# Engineering a nanobody against a flavodoxin-like protein

The target was a flavodoxin-like domain-containing protein from an Elusimicrobiota bacterium.

Target sequence: MEQKYKNLVIYYSLTGTTKLLAEKIAEILTCDTEEIIELKERKGILGFLKSSFEAAKEKLTKIKPLQTNIEKYEHIIICSPVWAMNIPPAIRTFVKNYCQKFNSVSFFCTLGGFGNKRFFSKLESLCNKKPFTCASFTKRDIDSGKYVEKLKNISKIFV

Starting nanobody, numbered sequentially: QVQLVESGGGLVQPGGSLRLSCAASGSTDGIKAMGWYRQAPGEQRESVASMNRLGRTKYADSVKGRFTISRDNAKNTVALQMNSLKPEDTAVYYCHAYDLENYEADEYWGQGTQVTVSS

Nothing was measured in the laboratory; every structure and outcome was a computed prediction.

## The CDR2 loop

Compared with the starting nanobody, the first working design, the L54Y variant was predicted to bind more weakly. Leu54 had rested against target His75 and Phe132, whereas tyrosine lay against target Ser104 and Phe132. The binder shifted, and its Lys32 and Asn52 lost their hydrogen bonds to the target backbone, suggesting that the larger ring fitted poorly.

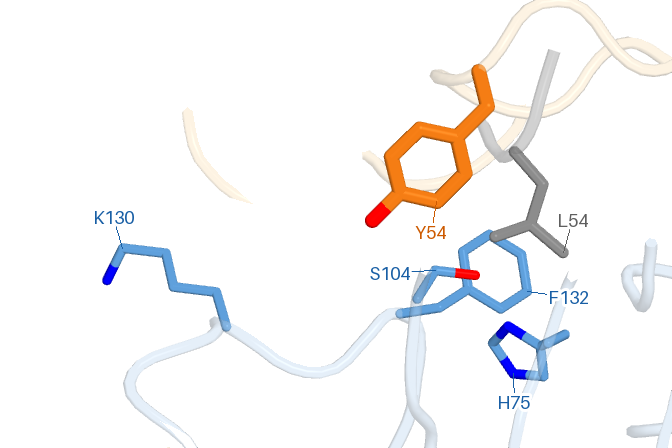
L54Y, with the old side chain in gray, the new in orange, and target His75, Ser104 and Phe132 in blue. Here and below, any dashes link polar atoms that lie close in one sampled model; the description keeps to bonds found in a majority of the models.

Following R56T/E104D, the nanobody was expected to bind less strongly. Arg56 had formed a salt bridge with target Glu74 and hydrogen bonds to target Asn7 and the backbone of Lys6 and Phe158. Glu104, in CDR3, had no steady partner. The variant could not be placed reliably, and the loss of arginine's reach was a plausible, though unisolated, cause.

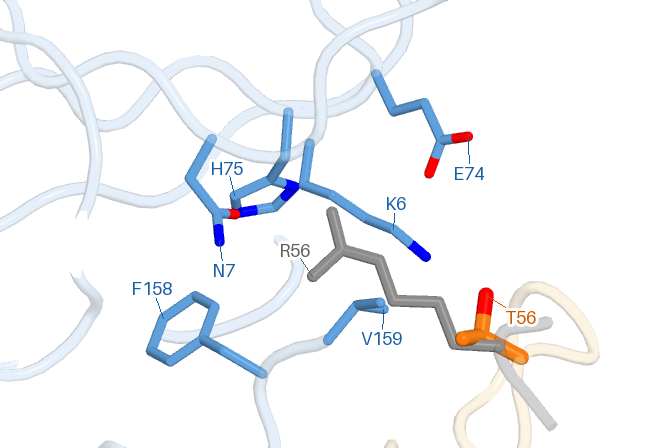
R56T beside target Lys6, Asn7, Glu74 and Phe158.

## CDR3 and the flanks of the interface

The L100G variant's engagement with the target likely faded, according to the prediction. Leu100 had made a hydrophobic contact with target Ile154, and no dependable pose emerged without it. Glycine removes the side chain and frees the backbone, either of which could have unsettled CDR3.

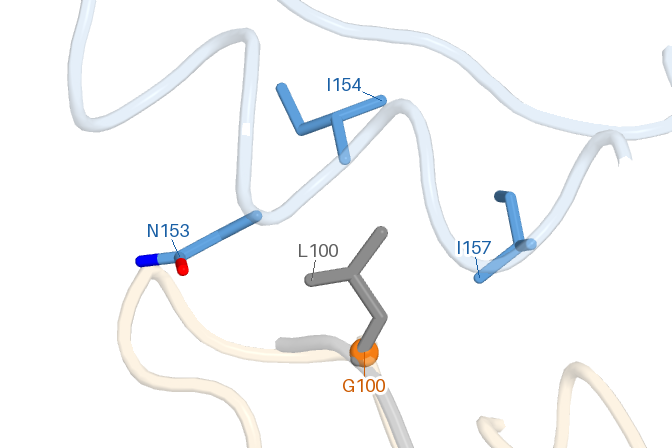
L100G laid onto the earlier pose, near target Asn153, Ile154 and Ile157.

When Y103E was introduced, the modelled complex was far tighter, and this variant became the working design. Tyr103 had simply leaned on target Ala135 and Lys150. Glutamate kept the Ala135 contact, formed a salt bridge with Lys150, and hydrogen-bonded to target Asn116 and to both the side chain and backbone of Ser136. This patch of hydrogen-bond donors and positive charge appeared to suit a carboxylate much better than an aromatic ring.

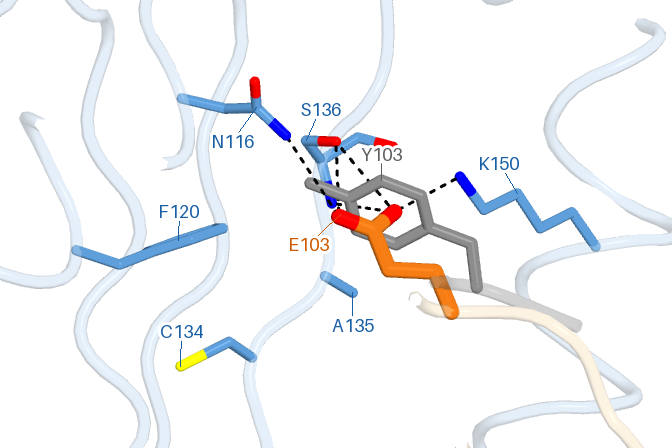
Y103E near target Asn116, Ala135, Ser136 and Lys150, with the old binder laid onto the new pose.

For R56W/Y98L, the predicted binding verdict was favorable, and both replacements were kept. In CDR2, Trp56 exchanged arginine's salt bridge with target Glu74 for a hydrogen bond and spread across target Lys6, Asn7, His75, Phe158 and Val159. In CDR3, Leu98 gave up tyrosine's hydrogen bond to the backbone of target Asn153 but still lay against Lys156 and Ile157 in the same helix.

Elsewhere, binder Ala105 met Asn153, and binder Glu107 gained a salt bridge with Lys156. Either the broad indole or a resettled CDR3 could have supplied the benefit.

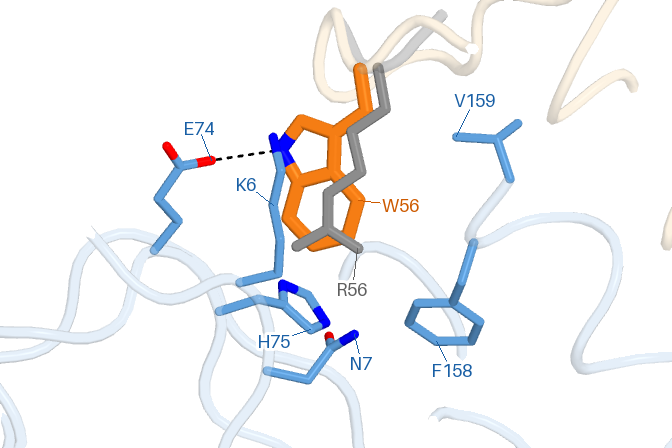
R56W among target Lys6, Asn7, Glu74, His75, Phe158 and Val159.

Against this working design, the E103Y variant was predicted to bind far more weakly. Restoring tyrosine removed the salt bridge with target Lys150 and the hydrogen bonds to target Ser136, leaving a ring that only grazed the patch. The reversal showed that glutamate still mattered in the new background.

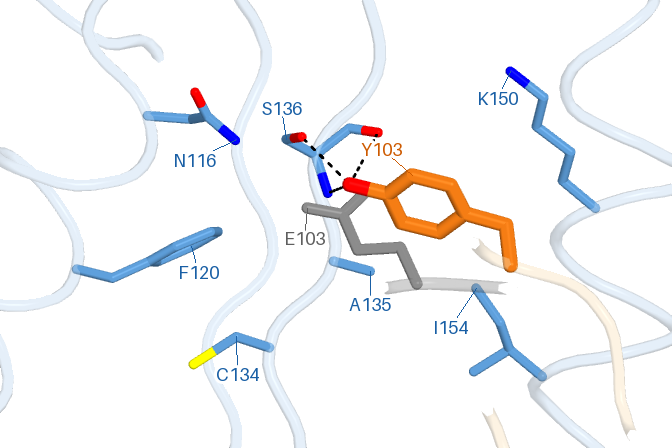
E103Y beside target Ala135, Ser136 and Lys150.

Following K58S/L98F, computed binding was weaker. In CDR2, Lys58 had rested on target Val159, which serine scarcely reached. Phe98 touched target Lys156 and Ile157 as leucine had, but binder Ala105 lost contact with target Asn153. The shorter side chain, the bulkier ring or both may have been responsible.

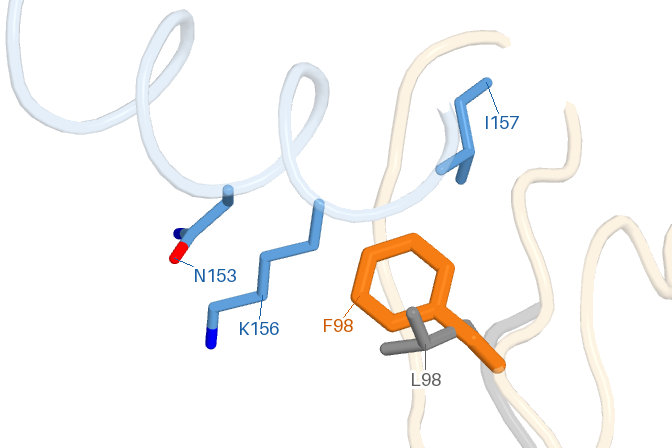
L98F against target Asn153, Lys156 and Ile157.

## Target Phe132 and the neighboring helix

The K32R/R53T variant's engagement likely intensified, by the prediction, and it became the working design. In CDR1, Arg32 reproduced lysine's hydrogen bond to the backbone of target Phe132 and its packing against target Phe132 and Ile157. Thr53, like the arginine before it, only brushed Phe132.

These unchanged contacts did not explain the gain. Farther away, binder Leu100 moved from target Ile154 to Thr133, and the backbone of binder Ala105 gained a hydrogen bond to target Asn153, so CDR3 may have seated differently.

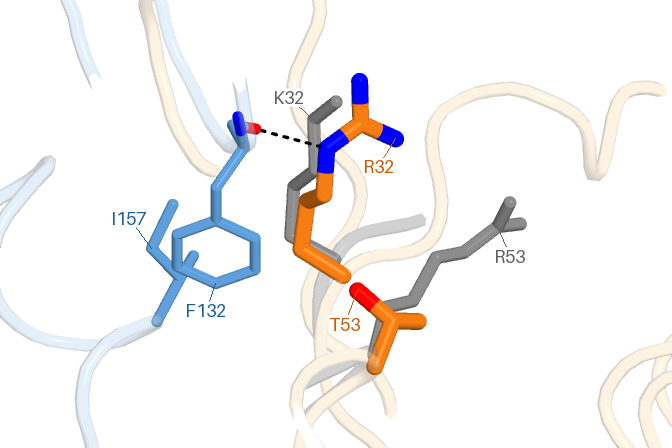
K32R/R53T beside target Phe132 and Ile157.

With L98M/E107D introduced, the complex was predicted to be weaker. Methionine preserved leucine's contacts with target Lys156 and Ile157, but Asp107 lost the salt bridge that glutamate had made with Lys156. Aspartate, one methylene shorter, probably fell short of its partner, although a cost from methionine could not be excluded. A regained hydrogen bond from binder Glu103 to target Asn116 did not compensate.

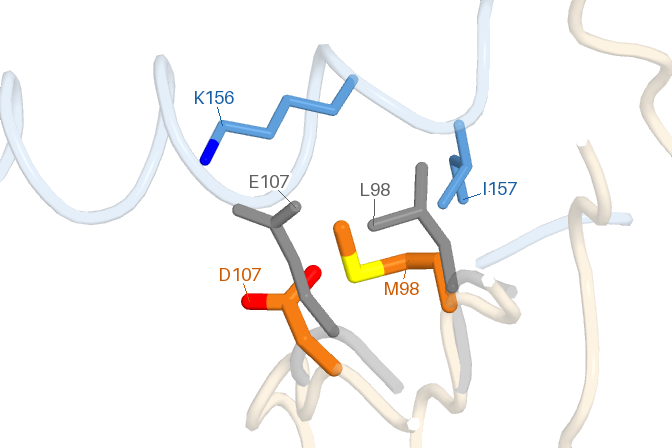
L98M/E107D alongside target Lys156 and Ile157.

For L54T/E104T, the computed binding verdict was strongly unfavorable. Leu54 had covered target His75 and Phe132, while Glu104 had hardly touched target Asn153. No reliable pose was found for the variant. The shorter, more polar side chain at position 54 seemed the likelier cause, given leucine's larger role.

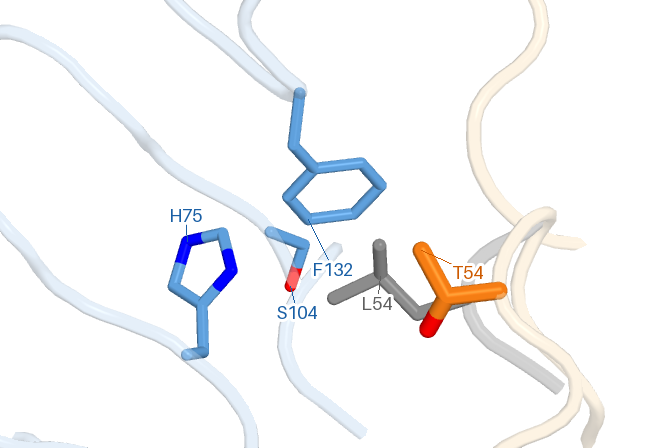
L54T superimposed on the earlier pose, with target His75, Ser104 and Phe132.

Relative to the working design, the R32L/N52V variant was expected to bind far more weakly. Arg32 and Asn52 had hydrogen-bonded to the target backbone at Phe132 and Ile157, respectively, and the variant had no trustworthy placement. Neither new side chain can donate a hydrogen bond, which suggested that this largely hydrophobic patch also needed polar anchors.

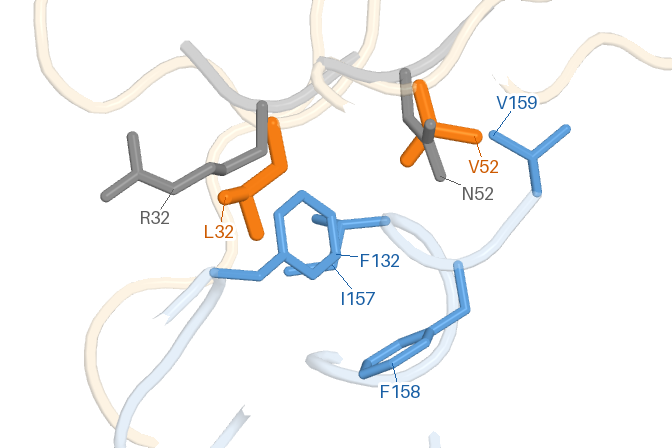
R32L/N52V laid onto the earlier pose, near target Phe132, Ile157 and Val159.

Following T53R/L54A, predicted binding was much weaker. Thr53 had only skimmed target Phe132, whereas Leu54 had packed against both it and target His75. The variant's pose was uncertain. Because earlier designs had accommodated Arg53, suspicion fell mainly on trimming leucine to a methyl group.

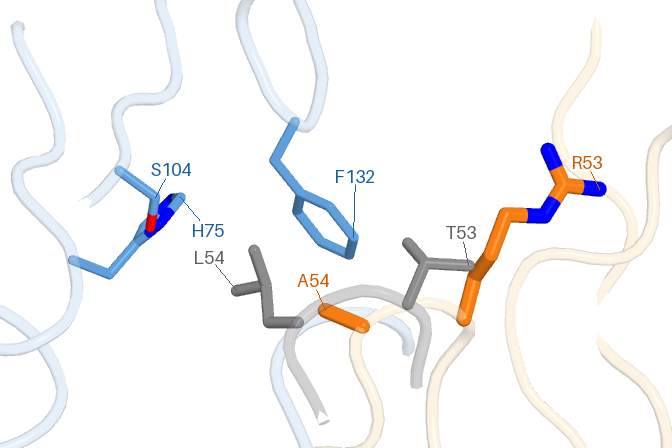
T53R/L54A beside target His75, Ser104 and Phe132.

The N52Q/E104N variant's modelled engagement likely fell sharply. Yet Gln52 retained asparagine's packing against target Phe132 and Val159 and its hydrogen bond to the backbone of target Ile157. Binder position 104 remained in marginal contact with target Asn153. The contacts offered no explanation for so large a loss.

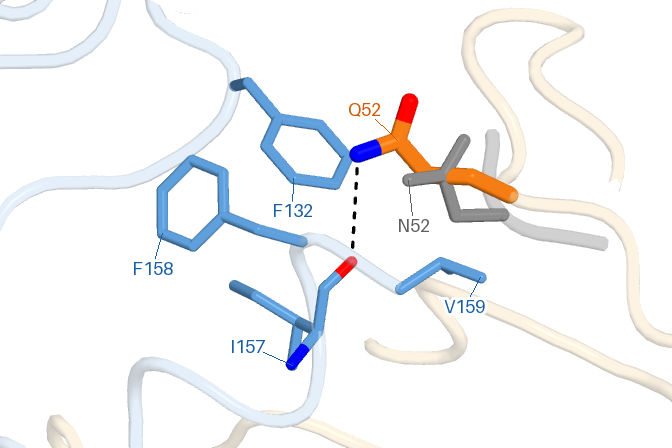
N52Q among target Phe132, Ile157, Phe158 and Val159.

When L54D was introduced, the predicted complex was far weaker. Leucine's packing against target His75 and Phe132 gave way to an unresolved pose. This single replacement isolated the importance of position 54, where a short, charged side chain would presumably lose hydrophobic contact and be costly to bury.

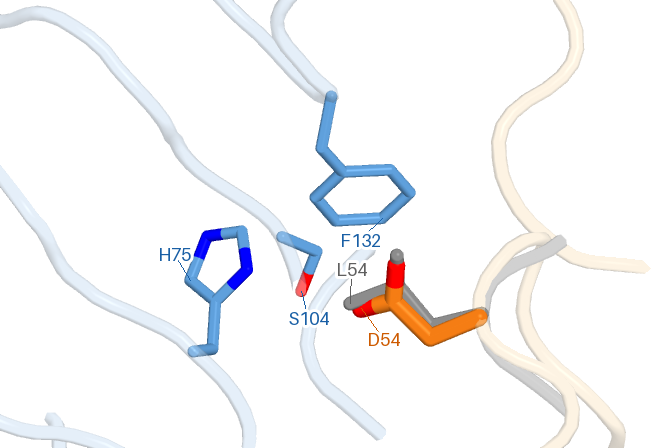
L54D overlaid on the earlier pose, with target His75, Ser104 and Phe132.

For R32F/S50L, the predicted verdict on binding was highly unfavorable. Phenylalanine could not supply the hydrogen bond from Arg32 to the backbone of target Phe132, and leucine added bulk in CDR2 where Ser50 had just reached target Val159. Either might have been disruptive, and no credible pose was available to distinguish them.

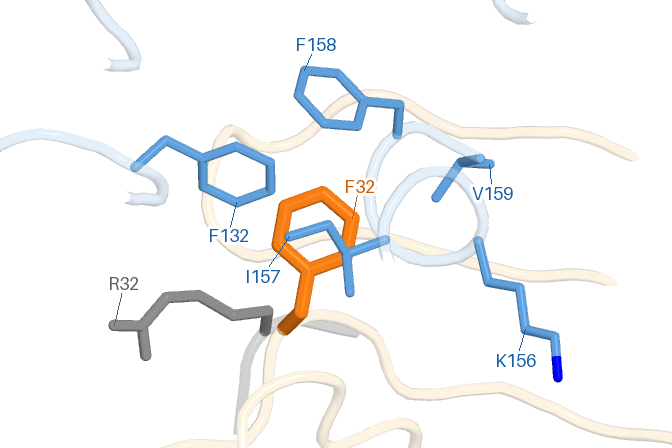
R32F laid onto the earlier pose, near target Phe132 and Ile157.

## The patches at target Glu74 and Lys150

Set against the working design, the W56L/L100T variant was computed to bind far more weakly. Trp56 had contacted target Lys6, Asn7, Glu74, His75 and Phe158; leucine touched only Glu74, without the hydrogen bond. Thr100 hydrogen-bonded to target Thr133, where leucine had packed, and met target Ile154 and Ile157, while binder Ala105 lost its hydrogen bond to target Asn153. The new contacts apparently could not offset the losses, of which the indole surface was the most conspicuous.

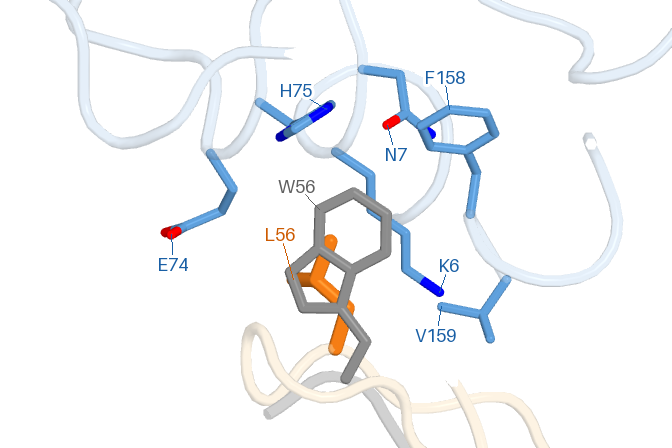
W56L among target Lys6, Asn7, Glu74, His75 and Phe158.

Following R32F/E103D, the nanobody was predicted to bind much less strongly. Arg32 had anchored to the backbone of target Phe132, and Glu103 to target Ser136 and Lys150; the variant could not be positioned with confidence. Aspartate kept the charge with less reach, but its own effect remained unclear, since R32F had also appeared in another large loss.

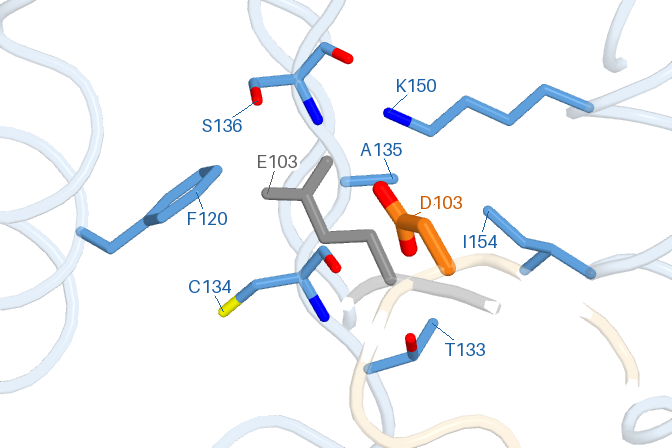
E103D laid onto the earlier pose, beside target Ala135, Ser136 and Lys150.

## The assembled interface

The best design carried K32R/R53T/R56W/Y98L/Y103E. It had a confidently modelled interface and was predicted to bind far better than the starting nanobody.

Final sequence: QVQLVESGGGLVQPGGSLRLSCAASGSTDGIRAMGWYRQAPGEQRESVASMNTLGWTKYADSVKGRFTISRDNAKNTVALQMNSLKPEDTAVYYCHALDLENEEADEYWGQGTQVTVSS

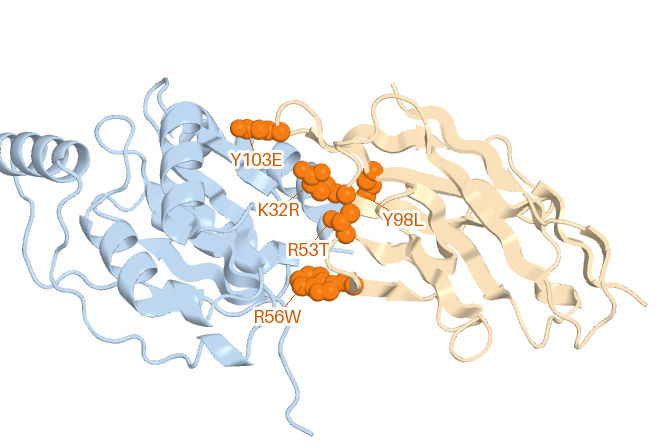
The final complex, with the target in pale blue, the binder in pale orange and the replaced side chains as orange spheres.

The predictions most clearly favored glutamate at binder position 103, facing target Ser136 and Lys150. Around target Phe132, they favored a medium-sized hydrophobic side chain, Leu54, accompanied by Arg32 and Asn52 as hydrogen-bond donors to the target backbone. Binder Leu100, resting on target Thr133, was preferred to glycine in the starting background.

Paired replacements gave less direct support for the broad ring of Trp56 near target Glu74, an aliphatic Leu98 against the target helix, and a Glu107 long enough to reach target Lys156.

The choices to avoid were tyrosine or aspartate at binder position 54, glycine at 100 and tyrosine at 103. With less certainty, the predictions also disfavored small side chains at 54 and 56, nonpolar ones at 32 and 52, glutamine at 52, and shortened acids at 103 and 107.